The target is Transglycosylase SLT domain 1 from an uncultured Caudovirales phage.

Target sequence: MPAHTEAATRGDCPQHHAILKRYGLPPKIFGPIAYRESRCSFTSISAIRKSTGRPDVGLLQIQGSWKTVTHRVCRLKPNENHIVALTRPDCQLRVAAYLYADGKGLGHWRATSGTHG

Starting minibinder sequence: DDEDDEFDADFRFIVRLYGDVLSRDQVKALKREIRRVIRREKVPGLDKDDFIIVFLQAAAQLKRAKRRGKPLSRKEVSRLIRKALEALLRAKRR

In silico complex, binder last:
Amino acid sequence: MPAHTEAATRGDCPQHHAILKRYGLPPKIFGPIAYRESRCSFTSISAIRKSTGRPDVGLLQIQGSWKTVTHRVCRLKPNENHIVALTRPDCQLRVAAYLYADGKGLGHWRATSGTHG
Amino acid sequence: DDEDDEFDADFRFIVRLYGDVLSRDQVKALKREIRRVIRREKVPGLDKDDFIIVFLQAAAQLKRAKRRGKPLSRKEVSRLIRKALEALLRAKRR
């Protein structure tokens, strides 16, 4: 399956499907979200959001306001910075899985990524 | 400038993330510019998280500019730093 022949037209980050699946994030759902949020990049950092005063971070653009959740879920030491940690695939996807499993599910992404260009 | 005397653990991770865009010297220079703007604008009450967020904002814009072949001028970098600082201060006062 030559993914590179369709890379320009695919909007679903196929290079990340295996790791998404590993963290319980269905690639059929989260692949397109990852493309829309970050163009498939774990190191994507948004502008500082007026509503939170923090950027959104990483493949799935996790809000930088999730400091306590990120510290707990990623098991960060007190002196580790949660924004930097969210650029790591393991921490990004642990937090995303945590949010997906809460009562809002896709609401964490549907409200922010429902319309696409 | 030398690499290790002003560098902490979080900026080591940042160098790995942006190593294709920023050298260690460029990371140090950006840290100095952010400190200079904070001092010049007399920006109060910033913690380490705020500083790192401003750094990441500027680094992301420098990466974007490098991909476009149009490096940002010092004035443009300072403007981006000021905008980020203003947004952070506004959020803290609410």
């Amino acid at each position: 399956m030559p993914a590179h022949t369709e890379a320009a037209t695919r909007g679903d980050c196929p290079q990340h499907h295996a790791i998404l699946k590993r963290y319980g994030l269905p690639p059929k759902i989260f692949g397109p979200i990852a493309y829309r949020e970050s163009r498939c990049s774990f190191t994507s950092i948004s502008a500082i959001r007026k509503s939170t005063g923090r950027p959104d971070v990483g493949l799935l653009q996790i809000q930088g306001s999730w400091k306590t959740v990120t510290h707990r879920v990623c098991r960060l030491k007190p002196n580790e910075n949660h924004i930097v940690a969210l650029t790591r695939p393991d921490c990004q996807l642990r937090v995303a899985a945590y949010l997906y499993a809460d009562g809002k599910g896709l609401g964490h992404w549907r409200a922010t990524s429902g319309t696409h260009g | 400038d030398d690499e290790d005397d002003e560098f902490d653990a979080d900026f080591r991770f940042i160098v790995r993330l942006y190593g294709d865009v920023l050298s260690r010297d460029q990371v140090k220079a950006l840290k100095r510019e952010i400190r200079r703007v904070i001092r010049r604008e007399k920006v109060p009450g910033l913690d380490k998280d705020d500083f790192i967020i401003v750094f990441l904002q500027a680094a992301a814009q420098l990466k974007r500019a490098k991909r476009r072949g149009k490096p940002l001028s010092r004035k443009e970098v300072s403007r981006l730093i000021r905008k980020a600082l203003e947004a952070l201060l506004r959020a803290k006062r609410r």

Every structure and outcome described here is computed, and none has been confirmed by experiment.

As long as A60R is included, the binder is predicted to outbind the starting design. Ala60, in the binder's third helix, makes no lasting contact with the target. Arg60 reaches a target loop, hydrogen bonding to the backbone of Ile45 and lying against Ser46 and Ala47. A long side chain ending in hydrogen bond donors suits exposed backbone, which probably explains the gain. This variant becomes the parent, the design that subsequent edits are made on and compared with.

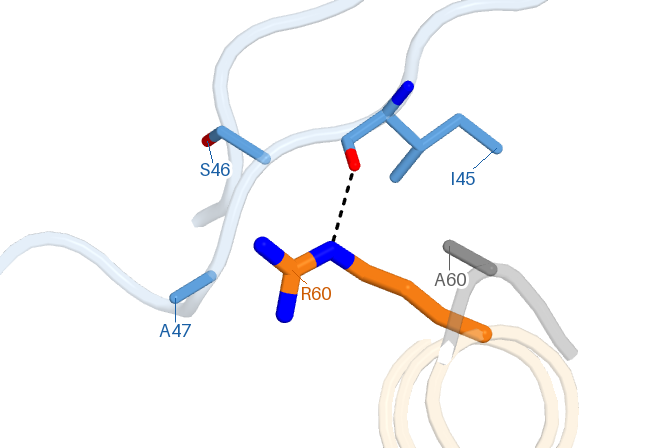
A60R beside target Ile45, Ser46 and Ala47, with the old side chain in gray, the new one in orange and target residues in blue. Dashes in these pictures mark polar contacts in a single prediction; some don't hold up in repeat predictions, and the text doesn't count them.

When A84G is introduced into the parent, predicted binding declines sharply. Binder Ala84, in the fourth helix, only grazes target Ile48, yet with glycine there the binder has no reliable placement on the target. So small a contact hardly explains this, and glycine may instead loosen the helix. The edit is dropped.

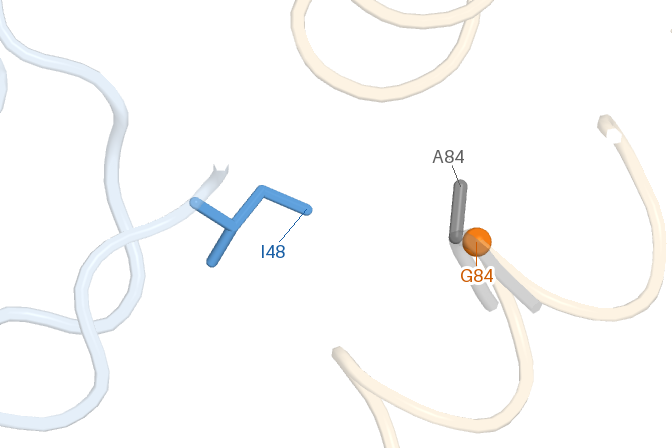
A84G near target Ile48, with the variant laid onto the parent's pose.

Now, when it comes to D5Y, modelled binding stays about where it was. Position 5 lies in a loop near the binder's N-terminus, where neither the acid nor the aromatic ring engages the target consistently. The parent keeps Asp5.

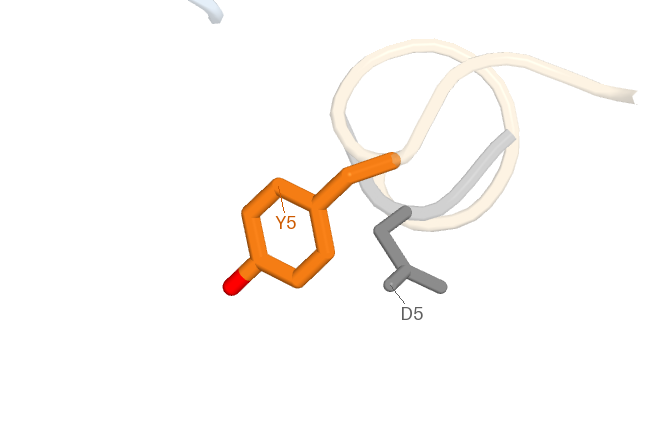
D5Y, with no target residue close enough to be drawn.

Incorporating L17F, I53L and R60Y together is expected to reduce affinity greatly. In the binder's first helix, Leu17 rests against target Thr43 and Thr87, whereas Phe17 leaves Thr43 and meets Thr87, Arg88 and Pro89. In the third helix, Leu53 retains the contacts of Ile53 with target Arg54, Pro55 and Ile83 but lets go of Ile48. Tyr60 gives up the arginine's backbone hydrogen bond, lying along target Thr43, Ser44 and Ile45 and bonding to Ser44.

Binder Lys63 gains a hydrogen bond to target Thr43, but the salt bridges from binder Asp49 to target Lys67 and from binder Asp50 to target Arg54 both break. The binder seems to have shifted at the expense of its charge pairs, although no single edit can be blamed from this variant. All three are discarded.

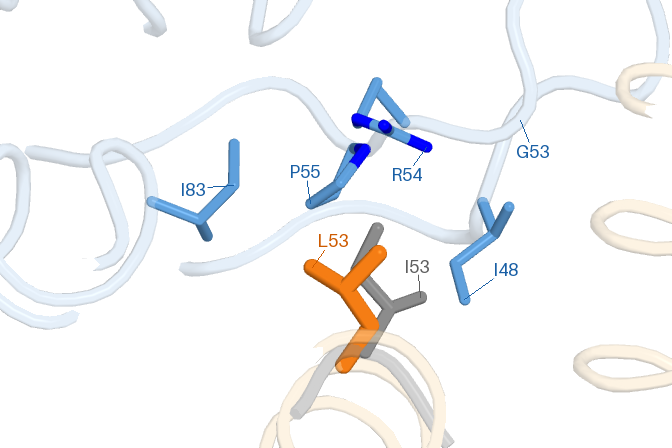
I53L among target Ile48, Gly53, Arg54, Pro55 and Ile83.

With I14Y and L56F included, the binder is predicted to fall far short of the parent. Ile14, in the first helix, sits against target Val84, which Tyr14 only brushes. Leu56, in the third helix, touches target Ile45, and Phe56 extends this to Ile83 and Val84. The wider hydrophobic contact does not save the pair. The rings may be too bulky for a patch that aliphatic side chains already fit, though their separate effects are unknown. Neither is kept.

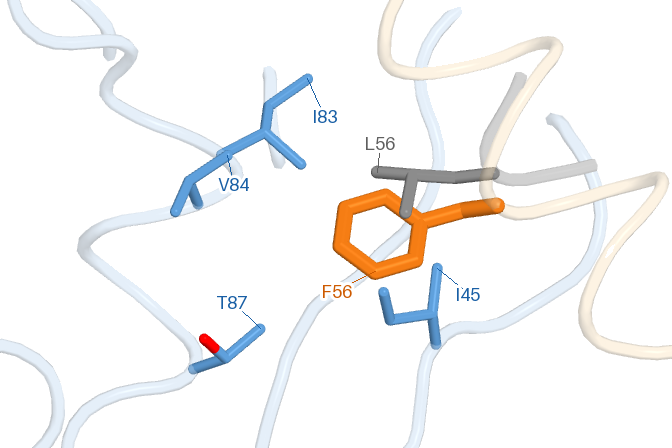
L56F with target Ile45, Ile83, Val84 and Thr87.

When R60K is introduced into the parent, computed binding holds roughly steady. Lys60 preserves the hydrogen bond to the backbone of target Ile45 while losing the contacts with Ser46 and Ala47. This suggests that the useful feature is a long, flexible, positively charged donor that reaches that backbone. Arg60 stays.

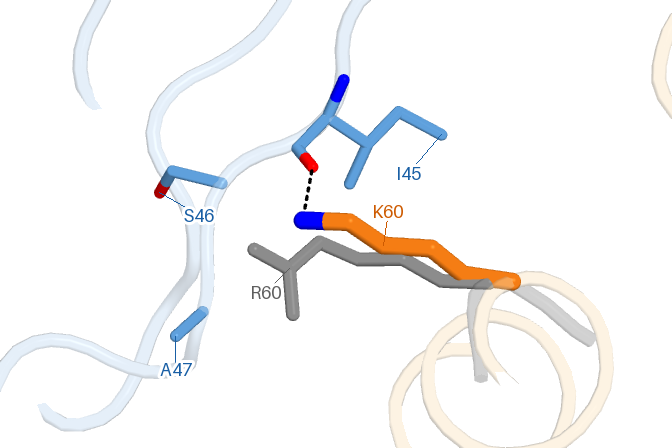
R60K next to target Ile45, Ser46 and Ala47.

When it comes to K63R, predicted binding gets better. Neither lysine nor arginine at this third-helix position makes a persistent contact with the target, and the charge is unchanged, so the contacts do not explain the gain. The variant becomes the parent.

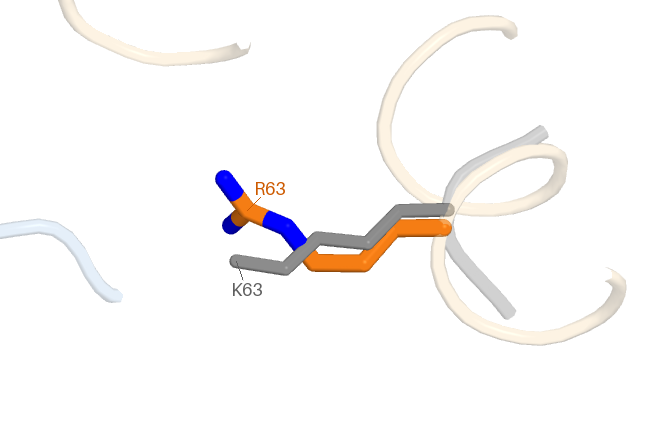
K63R, with no target residue near enough to appear.

Incorporating F13V and A87Q is expected to boost affinity. Phe13, in the binder's first helix, touches target Val84 and Arg88, and the smaller Val13 keeps only Val84. In the fourth helix, Gln87 lies against target Ile48, as Ala87 does. Binder Leu17 also gains contact with target Thr87. Removing the ring may let the first helix settle closer, but the benefit cannot be assigned to either edit. Both are carried forward.

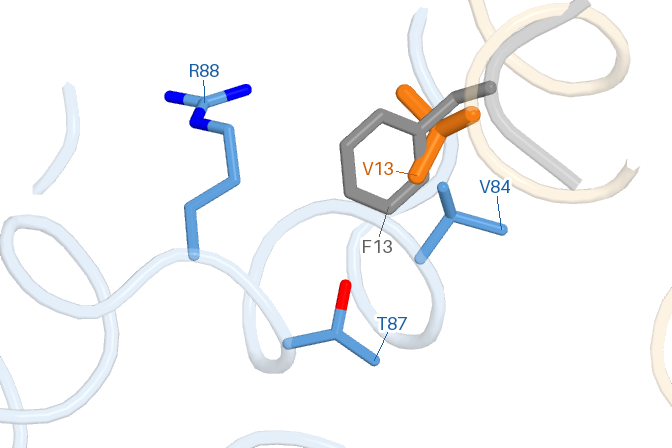
F13V with target Val84, Thr87 and Arg88.

As long as L88Q is included, the binder is predicted to underperform the parent by a wide margin. Binder Leu88, in the fourth helix, makes only glancing contact with target Ile48, Gly53 and Arg54, but the glutamine variant yields no trustworthy bound arrangement. The leucine may supply a nonpolar surface beside Ile48 or help hold the binder's helices together, roles that a polar amide fills poorly. Leu88 is retained.

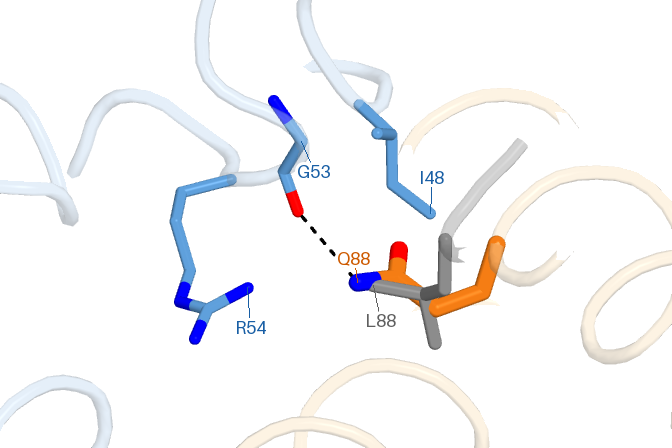
L88Q near target Ile48, Gly53 and Arg54.

When I53M and Q57L are introduced into the parent, modelled binding declines steeply. Met53 still meets target Pro55 and Ile83 but loses Ile48 and Arg54. One turn along the same helix, Gln57 hydrogen bonds to the backbone of target Ser46 and Ile48 and lies against Ala47 and Ile48. Leu57 cannot form those bonds and retains only the nonpolar contact with Ile48.

Binder Leu56 picks up target Ile83, but binder Gln87 leaves target Ile48, and the salt bridge from binder Asp50 to target Arg54 disappears. A weaker hold on the loop around Ile48 is a plausible cause, and either edit could contribute. Both are dropped.

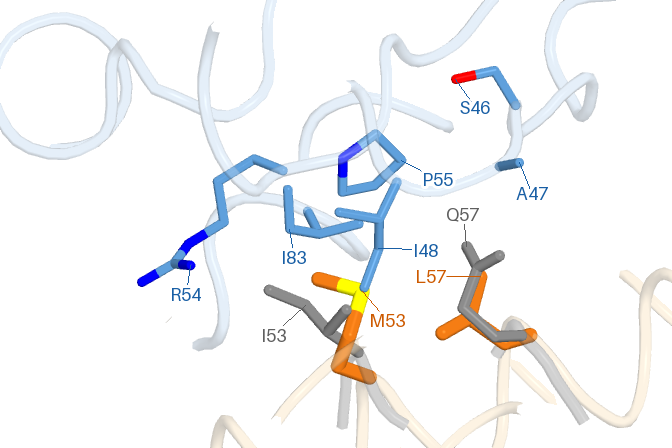
I53M and Q57L with target Ser46, Ala47, Ile48, Arg54, Pro55 and Ile83.

Now, when it comes to V13R, G19S and I53T together, predicted binding gets better. Arg13 keeps the contact with target Val84 and adds hydrogen bonding to target Thr87, including its backbone. Position 19, in a binder loop, stays clear of the target as either glycine or serine. Thr53 gives up target Pro55 and Ile83, but holds on to Ile48 and hydrogen bonds to Arg54. Like isoleucine, threonine branches at its beta carbon, which may preserve the Ile48 contact missing from the leucine and methionine variants.

Nearby, binder Asp49 draws up against target Lys67 and binder Ile52 gains target Val84, while binder Gln57 loses its bond to the backbone of target Ser46. The credit belongs to the edits as a set, and all three enter the parent.

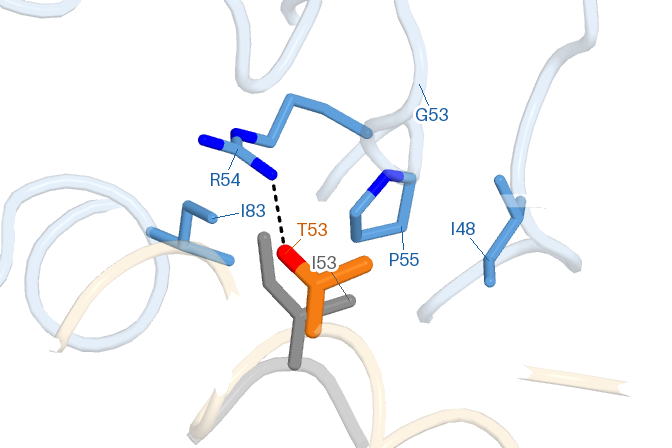
I53T among target Ile48, Gly53, Arg54, Pro55 and Ile83.

Incorporating R60Y on its own is expected to reduce affinity substantially. Tyr60 lies against target Ser44 and Ile45, without the arginine's bond to the Ile45 backbone or its contacts with Ser46 and Ala47. Binder Arg63 now bonds to target Thr43 and binder Leu56 reaches target Thr87, but binder Asp10 slips from target Glu80 and Asn81 to Val84, losing its backbone hydrogen bond to Asn81.

The rigid ring appears to displace the binder, with effects far from the edit. It may also have contributed to the loss in the earlier variant containing R60Y. The parent keeps Arg60.

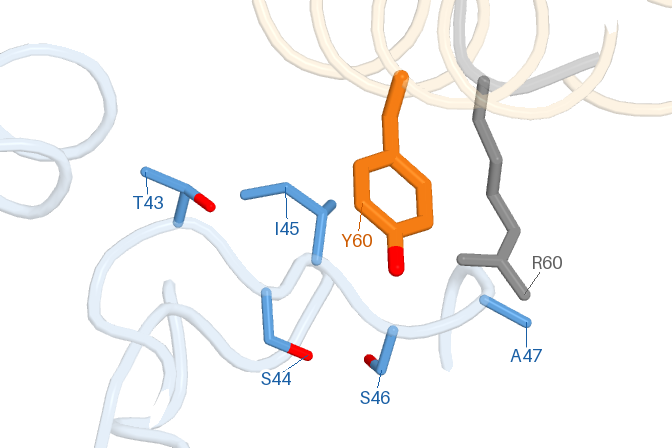
R60Y alongside target Thr43, Ser44, Ile45, Ser46 and Ala47.

With Q26E included, the binder is predicted to track the parent closely. Position 26, in the second helix, has no regular contact with the target before or after the edit, so the added negative charge seems to matter little. The edit is not adopted.

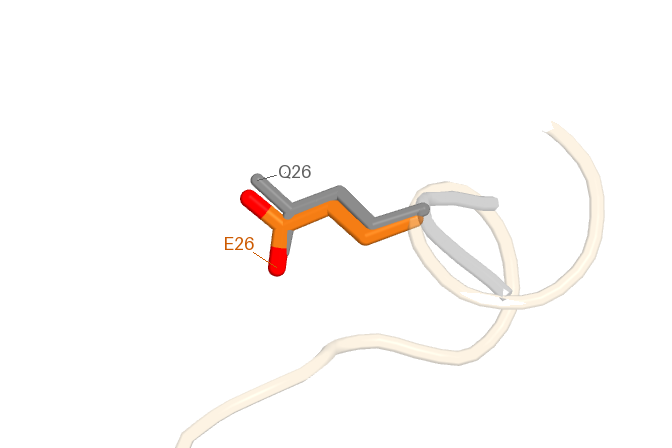
Q26E, with no target residue within drawing range.

When R94Q is introduced into the parent, computed binding holds about steady. The binder's C-terminal Arg94 hydrogen bonds to the backbone of target Lys50, whereas Gln94 merely skims Lys50 and Ser51. A bond from a presumably mobile chain end appears to be worth little. Arg94 remains.

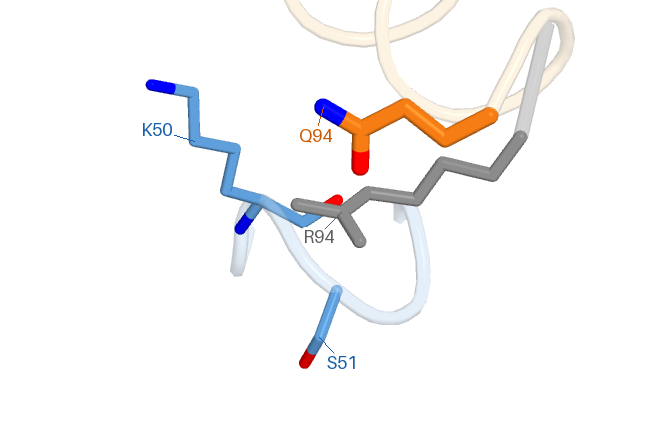
R94Q near target Lys50 and Ser51.

As for K75R, modelled binding stays much where it was. This fourth-helix edit conserves the charge, and neither side chain settles against the target. The parent is unchanged.

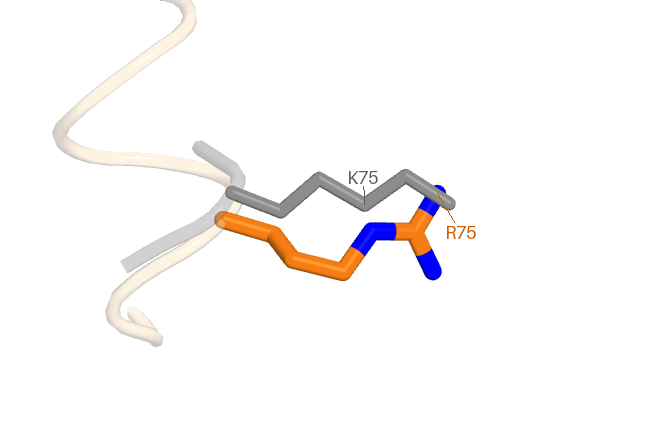
K75R, with no target residue close enough to be shown.

Incorporating R13I is not expected to alter affinity appreciably. Ile13 maintains the contact with target Val84 but cannot hydrogen bond to Thr87, and binder Lys48 also loses its bond to the backbone of target Asn79. These bonds therefore look dispensable, which cautions against crediting Arg13's hydrogen bonds for the earlier gain. The parent keeps Arg13.

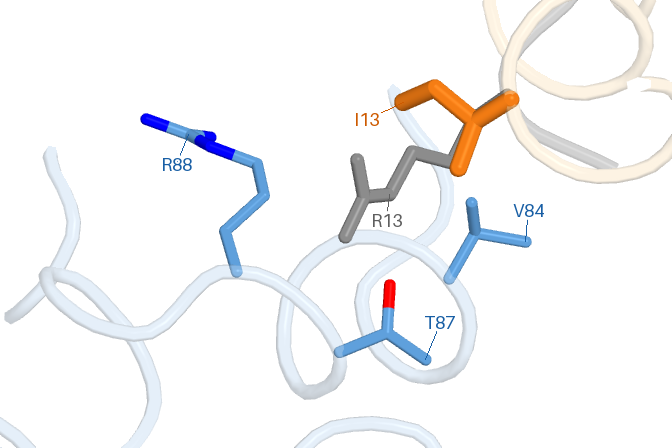
R13I with target Val84, Thr87 and Arg88.

The best design carries F13R, G19S, I53T, A60R, K63R and A87Q relative to the start. It is predicted to bind far better than the starting design, with a confidently modelled interface.

Final sequence: DDEDDEFDADFRRIVRLYSDVLSRDQVKALKREIRRVIRREKVPGLDKDDFITVFLQAARQLRRAKRRGKPLSRKEVSRLIRKALEQLLRAKRR

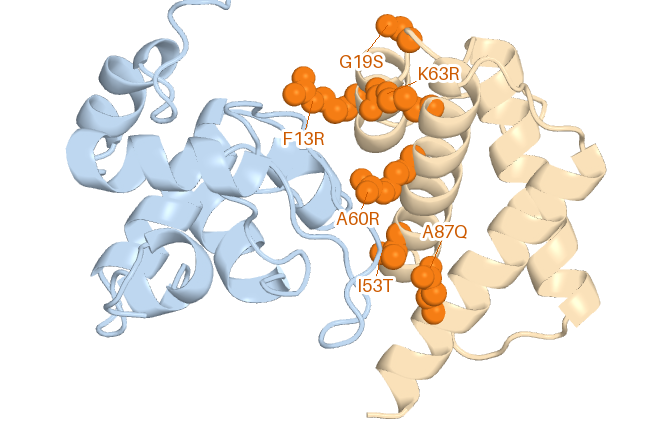
The whole final complex, with the target in pale blue, the binder in pale orange and the side chains that differ from the start as orange spheres.

The predictions favor a binder whose third helix combines hydrogen bonds with compact nonpolar contacts along the target loop from Ile45 to Arg54. Binder position 60 does best with arginine or lysine reaching the backbone of target Ile45. The favored designs also keep Gln57 bonded to the loop's backbone, and isoleucine or threonine at position 53 against target Ile48. Binder Asp49 and Asp50 supply the acids that pair with target Lys67 and Arg54.

On the target's nonpolar surface, the favored arrangement puts binder Ile14 and Ile52 against Val84, Leu56 against Ile45, and Leu17 against Thr43 and Thr87, with binder Asp10 bonding to target Asn81 at the edge. Binder position 13 accepts varied side chains, all of which touch target Val84. Arginine is preferred to lysine at position 63 for no evident reason, while the edits tried at 5, 26, 75 and 94 make little difference.

The predictions argue against tyrosine at binder position 60, glycine at 84 and glutamine at 88, the last two despite how lightly the original residues touch the target. Aromatic rings at 14, 17 and 56, leucine or methionine at 53, and leucine at 57 are also suspect, although each was tried only alongside other edits.